User: The target is an ExbD/TolR family protein from Christiangramia.

Target sequence: MNSQTHIQTSEAFYINIFINAEEVYYVESEKTEIDNIEQKVSAIIRNKPFKIDQPVIYRIFADRNLPMATLIDLDRKLQEAYSENISRERYLLNTVEMNIDG

Starting nanobody binder, numbered sequentially: QVQLVESGGGLVQAGGTLKLSCAASGSISSIIDMAWYRQAPGKQRELVASIWSNGEINYADSVKGRFTISKDNAENTLYLRMNSLKPEDTAVYYCKAFVIVGGDARNYWGQGTQVTVSS

This is the structural model for those sequences.
Amino acid sequence: MNSQTHIQTSEAFYINIFINAEEVYYVESEKTEIDNIEQKVSAIIRNKPFKIDQPVIYRIFADRNLPMATLIDLDRKLQEAYSENISRERYLLNTVEMNIDG
Amino acid sequence: QVQLVESGGGLVQAGGTLKLSCAASGSISSIIDMAWYRQAPGKQRELVASIWSNGEINYADSVKGRFTISKDNAENTLYLRMNSLKPEDTAVYYCKAFVIVGGDARNYWGQGTQVTVSS
């Protein structure tokens, strides 16, 4: 039974979203088209293991040079994914290296 | 910085089982998620399985039902148990850690371990 030994002991359930300099989006490590973000995030929340009083937090890791409009569009998609307000944590990074072709 | 060392590869007959290990050391707290990739000769490196920071697991369609990814947080070790191996699974298998450090999001890779499945 692996689920208990592999879950981090964080109090919050984080959903990590990454946007690189080319405006390529990732939900966790999965490349996700902007129009599919709502479906992907909704599925993660729907399939979340139950834990009493556990907050859900979006962590958004974005290239610091992205236009504000890009971040606003993402926020709209996240609001569509879940009707209740979910807290956002936003991190502006120098580099977001999600491309793994090597 | 993070160091990743894979082990457990080898030669196995079709239908066999292998368990790969990836020991992580260094700046362990900087790791966001970990994954296994593989690269067969003449092909691009492809995702095999990943564990997200929230505990969710993803598999490539070609390995679903046969491979199991897991992580031992106490030992900072990522595993891949590979059952029902096929010749098509022959590849160098790489451990990857996605890391946030110094204002950058970066991938760190292990050296790779060879898996060869004979018919």

Advisor: All structures and binding changes here come from computational prediction, not laboratory measurement.

User: Binder G102 and R106 just graze target N94 and E97, respectively. After G102E+R106H, does the binder bind more or less avidly?

Advisor: Far less avidly, the prediction suggests. The variant has no reliable placement on the target, and those faint contacts don't explain the loss. The starting sequence remains the working design, replaced only if a variant beats it.

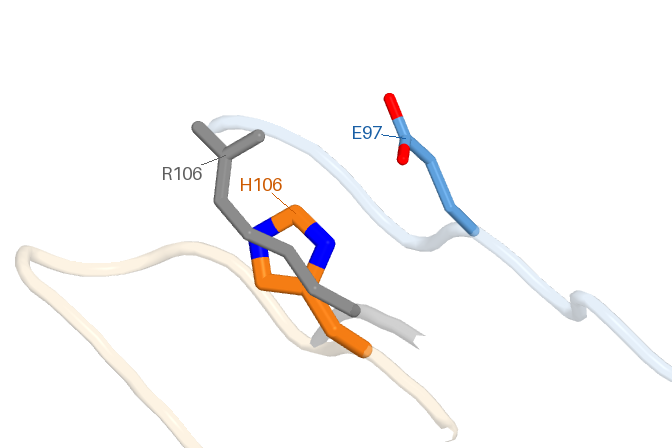
R106H beside target E97, with the old side chain gray, the new one orange and the target blue. Dashes in these pictures mark polar contacts in a single prediction; the description keeps to bonds found in a majority of the models.

User: Binder D104 rests against target T95 and hydrogen-bonds to its side chain and backbone. Is D104Q an improvement?

Advisor: No, a predicted step backward, with the binding position uncertain. Glutamine may be too long to reproduce aspartate's bonds.

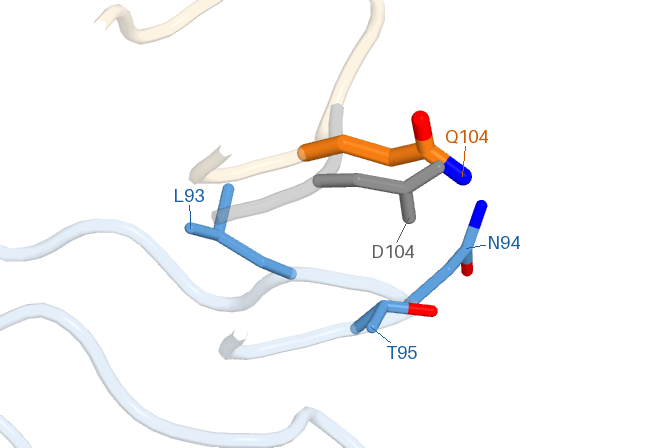
D104Q near target L93, N94 and T95.

User: Binder F98 contacts target F18 and M98, while binder A105 touches target V96 and pairs backbones with T95 and E97. Does F98V+A105H hold the target more firmly?

Advisor: No, far less firmly in the prediction, and no clear arrangement emerges. Valine may leave a gap, or histidine may crowd the paired strands.

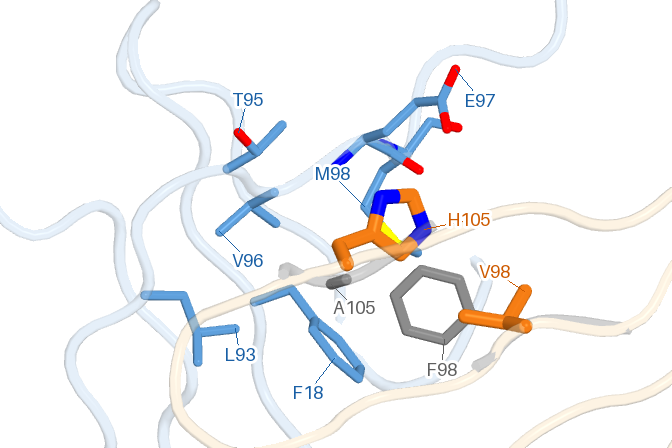
F98V+A105H overlaid on the working design's pose, with target F18, V96 and M98.

User: Binder S50 only brushes target S29. Would binding suffer with S50A?

Advisor: Yes, it is expected to suffer, and the pose becomes uncertain. Alanine removes a hydroxyl, but so marginal a contact offers little explanation.

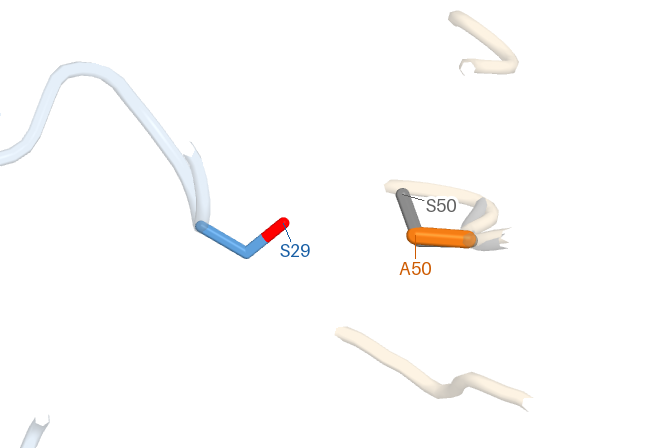
S50A overlaid on the working design's pose, beside target S29.

User: Binder N54 lies against target F13, and binder D104 bonds to target T95. Is binding more or less avid after N54R+D104Y?

Advisor: Less avid, as modelled, with no dependable structure. Both replacements of D104 accompany losses, suggesting its bonds matter, though arginine could contribute here.

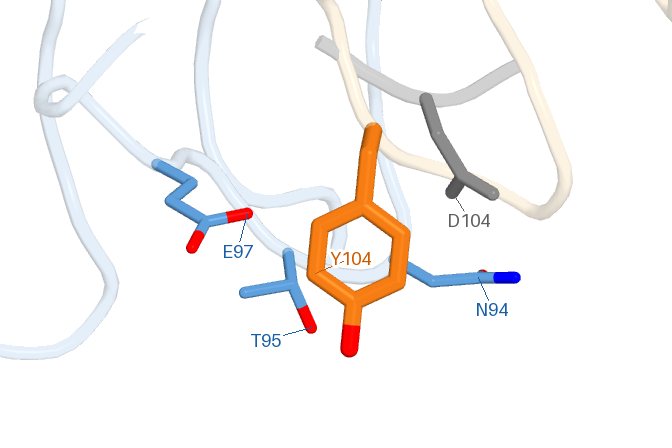
D104Y near target N94, T95 and E97.

User: Binder S29 has no consistent target contact, and binder F98 meets target F18 and M98. Does S29D+F98L improve on the working design?

Advisor: Yes, a large predicted improvement, making this the working design. Binder L98 keeps both contacts and adds target S29, while binder D29 still has no steady partner. Binder A105 now reaches target F18, and binder R45 and N107 hydrogen-bond to the backbones of target I100 and M98. Leucine may let the surfaces settle closer, though neither change is tested alone.

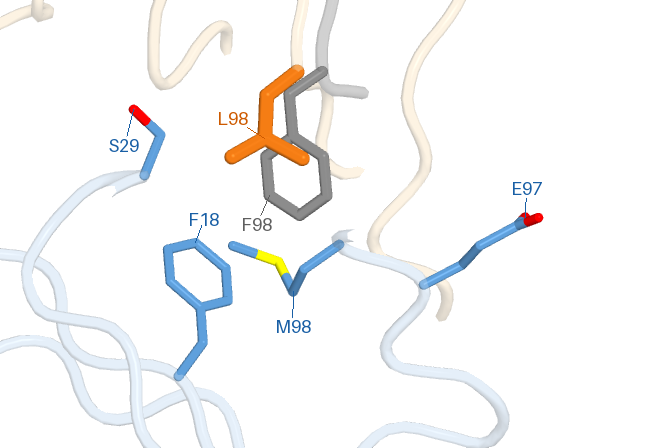
F98L among target F18, S29, E97 and M98.

User: Binder I32 nestles against target N16, F18 and F61, and binder N54 against target F13. Does I32L+N54D give a firmer hold?

Advisor: No, the computed hold is far weaker, and its geometry unclear. Leucine's different branching may fit poorly, or aspartate's charge may be unwelcome beside an aromatic ring.

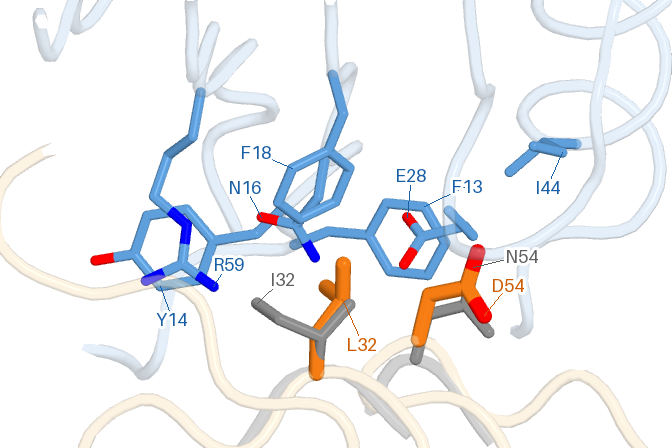
I32L+N54D overlaid on the working design's pose, with target F13, N16 and F18.

User: Binder A105 touches target F18 and V96 and pairs backbones with T95 and E97. Would A105G hurt binding?

Advisor: Yes, predicted binding suffers badly, leaving no trustworthy pose. Glycine can form the same backbone bonds, so the likely cost is the missing methyl group or added flexibility.

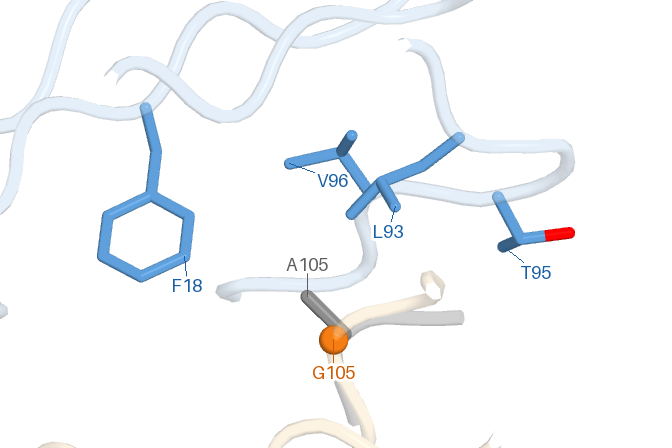
A105G overlaid on the working design's pose, with target F18, T95 and V96.

User: Binder I32 contacts target N16, F18 and F61, and binder R106 forms a salt bridge with target E97. Does I32L+R106L bind more or less avidly?

Advisor: Far less avidly, by prediction. Binder L32 loses target N16, and binder L106 touches target E97 without pairing charges. Binder A105 also loses target F18, although binder S53 gains a hydrogen bond to target R59. Both I32L variants fare badly, but the lost salt bridge could equally explain this one.

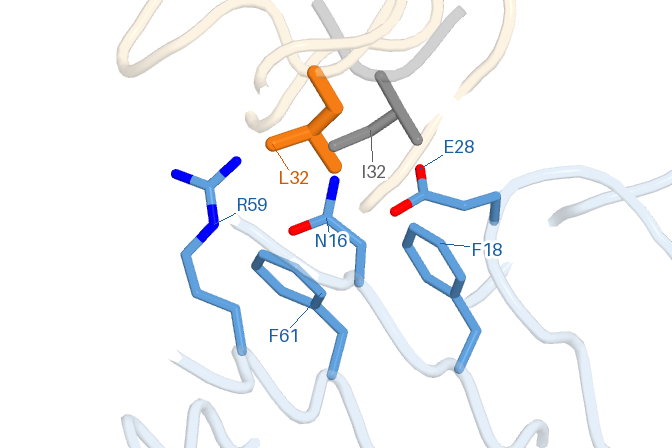
I32L among target N16, F18 and F61.

User: Binder S30 hydrogen-bonds to target R59, and binder N107 to target M98's backbone. Is S30G+N107G an improvement?

Advisor: No, it is modelled as a step backward. Binder G30 has no stable contact, and binder R45 loses target I100. Binder G107 pairs backbones with target E97 and I100, while binder K96 and R106 pick up target M98 and I100. Lost bonds, looser loops and binder D33 nearing the like-charged target E28 may outweigh those gains.

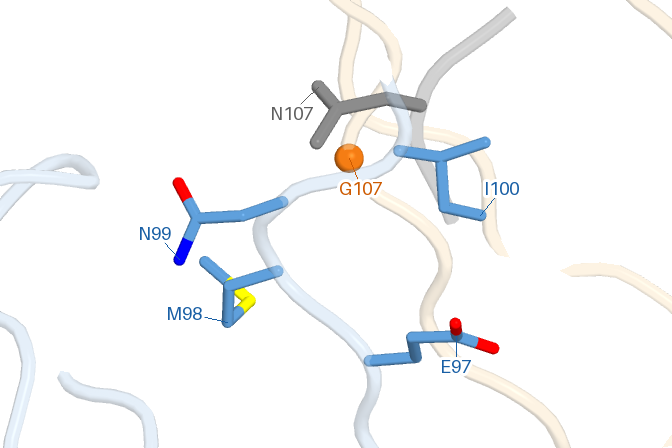
N107G alongside target E97, M98, N99 and I100.

User: Binder I32 sits on target N16, F18 and F61, and binder D33 hydrogen-bonds to target S29. Does I32H+D33L leave the target more firmly bound?

Advisor: No, far less firmly, according to the prediction, which cannot place the binder reliably. Polar histidine may suit the aromatic patch poorly, and leucine's side chain cannot hydrogen-bond.

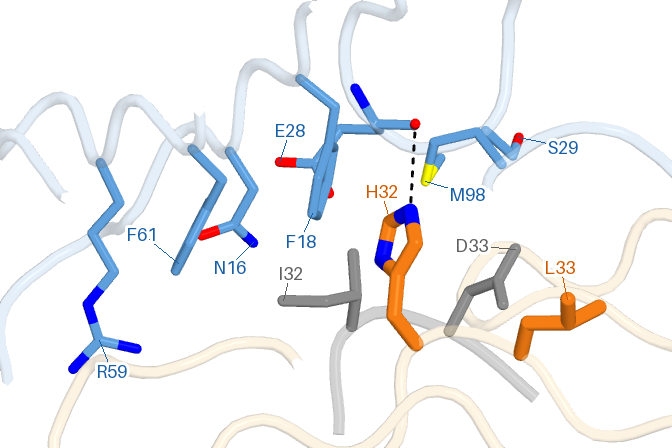
I32H+D33L near target N16, F18, S29 and F61.

User: Binder I100 covers target F18 and F61, while binder A105 touches target F18 and V96 and bonds to T95 and E97. Would binding suffer with I100V+A105P?

Advisor: Yes, a severe loss is predicted, with no convincing complex. Proline lacks the backbone NH used in strand pairing, a plausible cause, though the smaller valine may also cost contact.

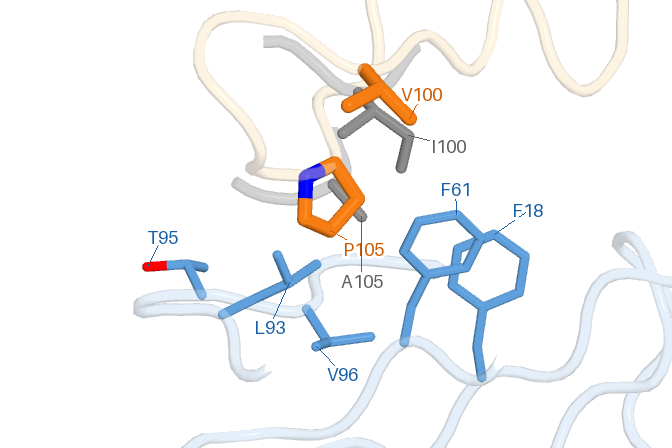
I100V+A105P overlaid on the working design's pose, with target F18, F61, T95 and V96.

User: Binder S53 hydrogen-bonds to target N16. After S53P, is binding more or less avid?

Advisor: Far less avid, as computed, and the pose is unresolved. Proline removes the hydroxyl and may distort CDR2.

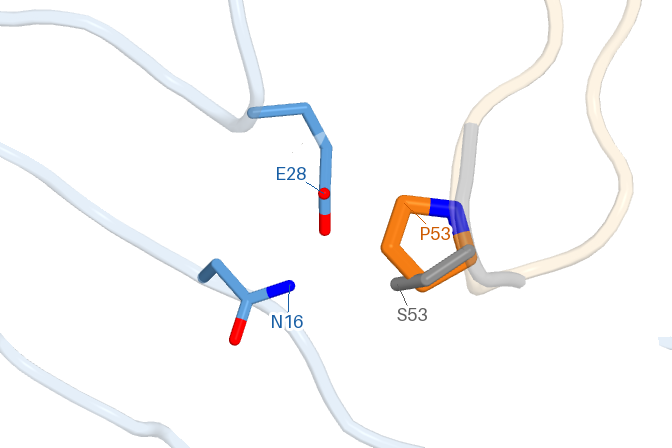
S53P overlaid on the working design's pose, with target N16 and E28.

User: Binder N54 touches target F13, and binder L98 touches target F18, S29 and M98. Does N54P+L98S beat the working design?

Advisor: No, it is a large predicted step backward. Binder P54 shifts to target E11 and A12, and binder S98 merely skims target S29 and M98. Binder E56 and K96 pick up target F13 and S29, but binder I32 and R45 lose target F18 and I100. Serine probably underfills a hydrophobic site, while proline may reshape its loop.

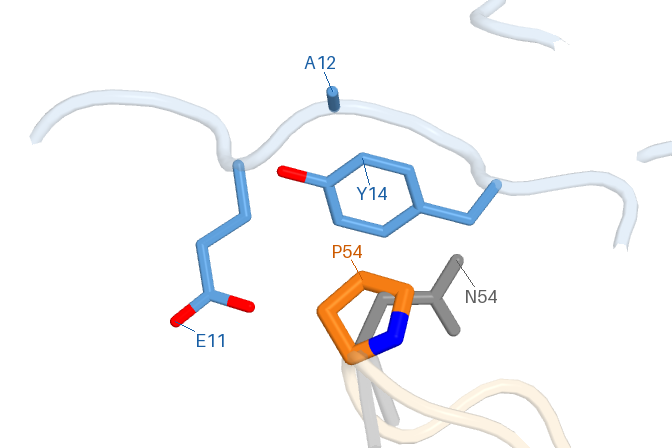
N54P near target E11, A12 and Y14, with the old binder overlaid on the new pose.

User: Binder I100 spans target F18 and F61. Does I100A grip more firmly?

Advisor: No, far less firmly in the model. Binder A100 keeps target F61 but loses F18, and binder R45 loses its bond to target I100. Reaching both rings seems to require a larger hydrophobic side chain.

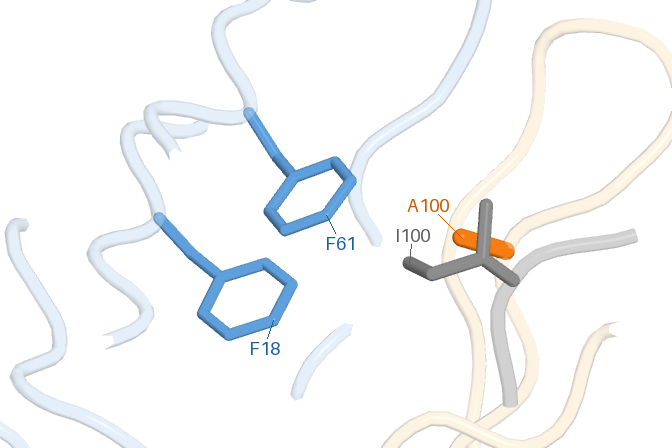
I100A beside target F18 and F61.

User: Binder N54 leans on target F13. Would binding suffer with N54P alone?

Advisor: Yes, predicted binding falls sharply, without a well-defined pose. Proline is thus damaging even without L98S, perhaps because it restricts the CDR2 backbone.

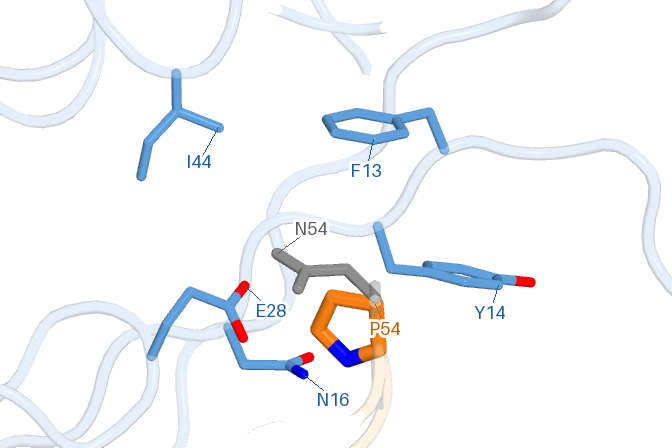
N54P near target F13, Y14 and N16.

User: Binder S53 has its hydrogen bond to target N16. Does S53D bind more or less avidly?

Advisor: More avidly, the prediction indicates, so S53D joins the working design. Binder D53 keeps that bond and adds a salt bridge to target R59, while binder I32 gains contact with target E28. The bridge apparently outweighs repulsion between the new aspartate and target E28.

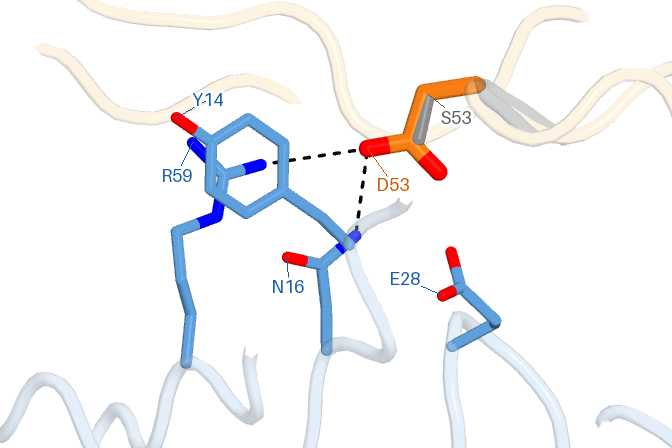
S53D among target Y14, N16, E28 and R59.

User: Binder D33 and W52 both hydrogen-bond to target S29, and W52 lies against target E28 and I44. Is D33H+W52V an improvement?

Advisor: No, a step backward in predicted binding. Binder H33 touches target S29 without bonding, binder V52 keeps only target E28, and binder I32 trades target E28 for F61. Losing the hydrogen bonds and tryptophan's broad surface probably explains it, though the changes cannot be separated.

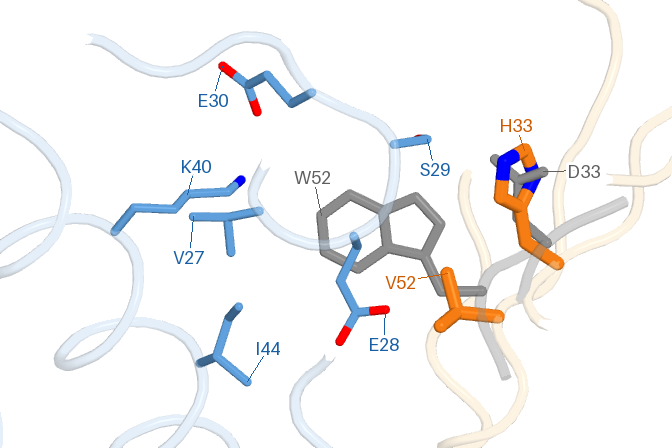
D33H+W52V near target E28, S29 and I44.

User: Which design is best overall, and what does this target want from a binder?

Advisor: The best carries S29D+S53D+F98L. It is predicted to bind far better than the start, with moderate confidence in its interface.

Final sequence: QVQLVESGGGLVQAGGTLKLSCAASGSIDSIIDMAWYRQAPGKQRELVASIWDNGEINYADSVKGRFTISKDNAENTLYLRMNSLKPEDTAVYYCKALVIVGGDARNYWGQGTQVTVSS

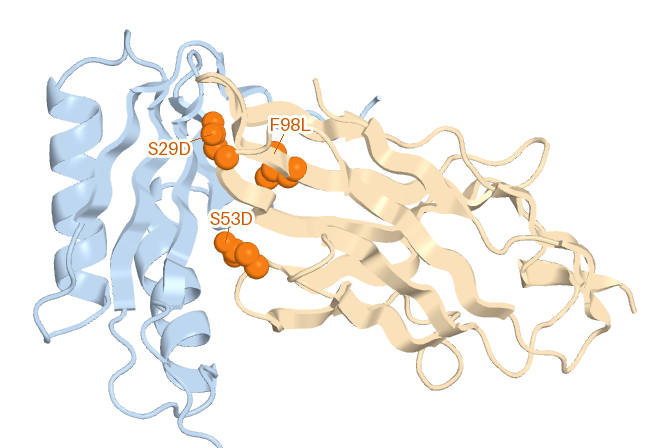
The final complex, with the target pale blue, the binder pale orange and the side chains changed by S29D+S53D+F98L as orange spheres.

The predictions favor a CDR3 that runs along target residues 94 to 99, held by backbone pairing from binder G103 and A105, hydrogen bonds from D104 and N107, and a salt bridge from R106. They also favor closely fitted aliphatic side chains around target F18, F61 and M98: isoleucine at binder positions 32 and 100, alanine at 105 and leucine at 98, whose benefit is seen only together with S29D. Framework Y37 and W109 add aromatic contacts with target I100.

On the polar side, they favor aspartate at binder position 53, facing target N16 and R59, with binder S30, D33 and W52 keeping their hydrogen bonds and N54 staying against target F13.

They disfavor proline at binder positions 53 and 54, alanine at 50 or 100, glutamine at 104 and glycine at 105. The case for preserving binder positions 30, 32, 33, 52, 106 and 107 is less certain, because it rests on paired changes.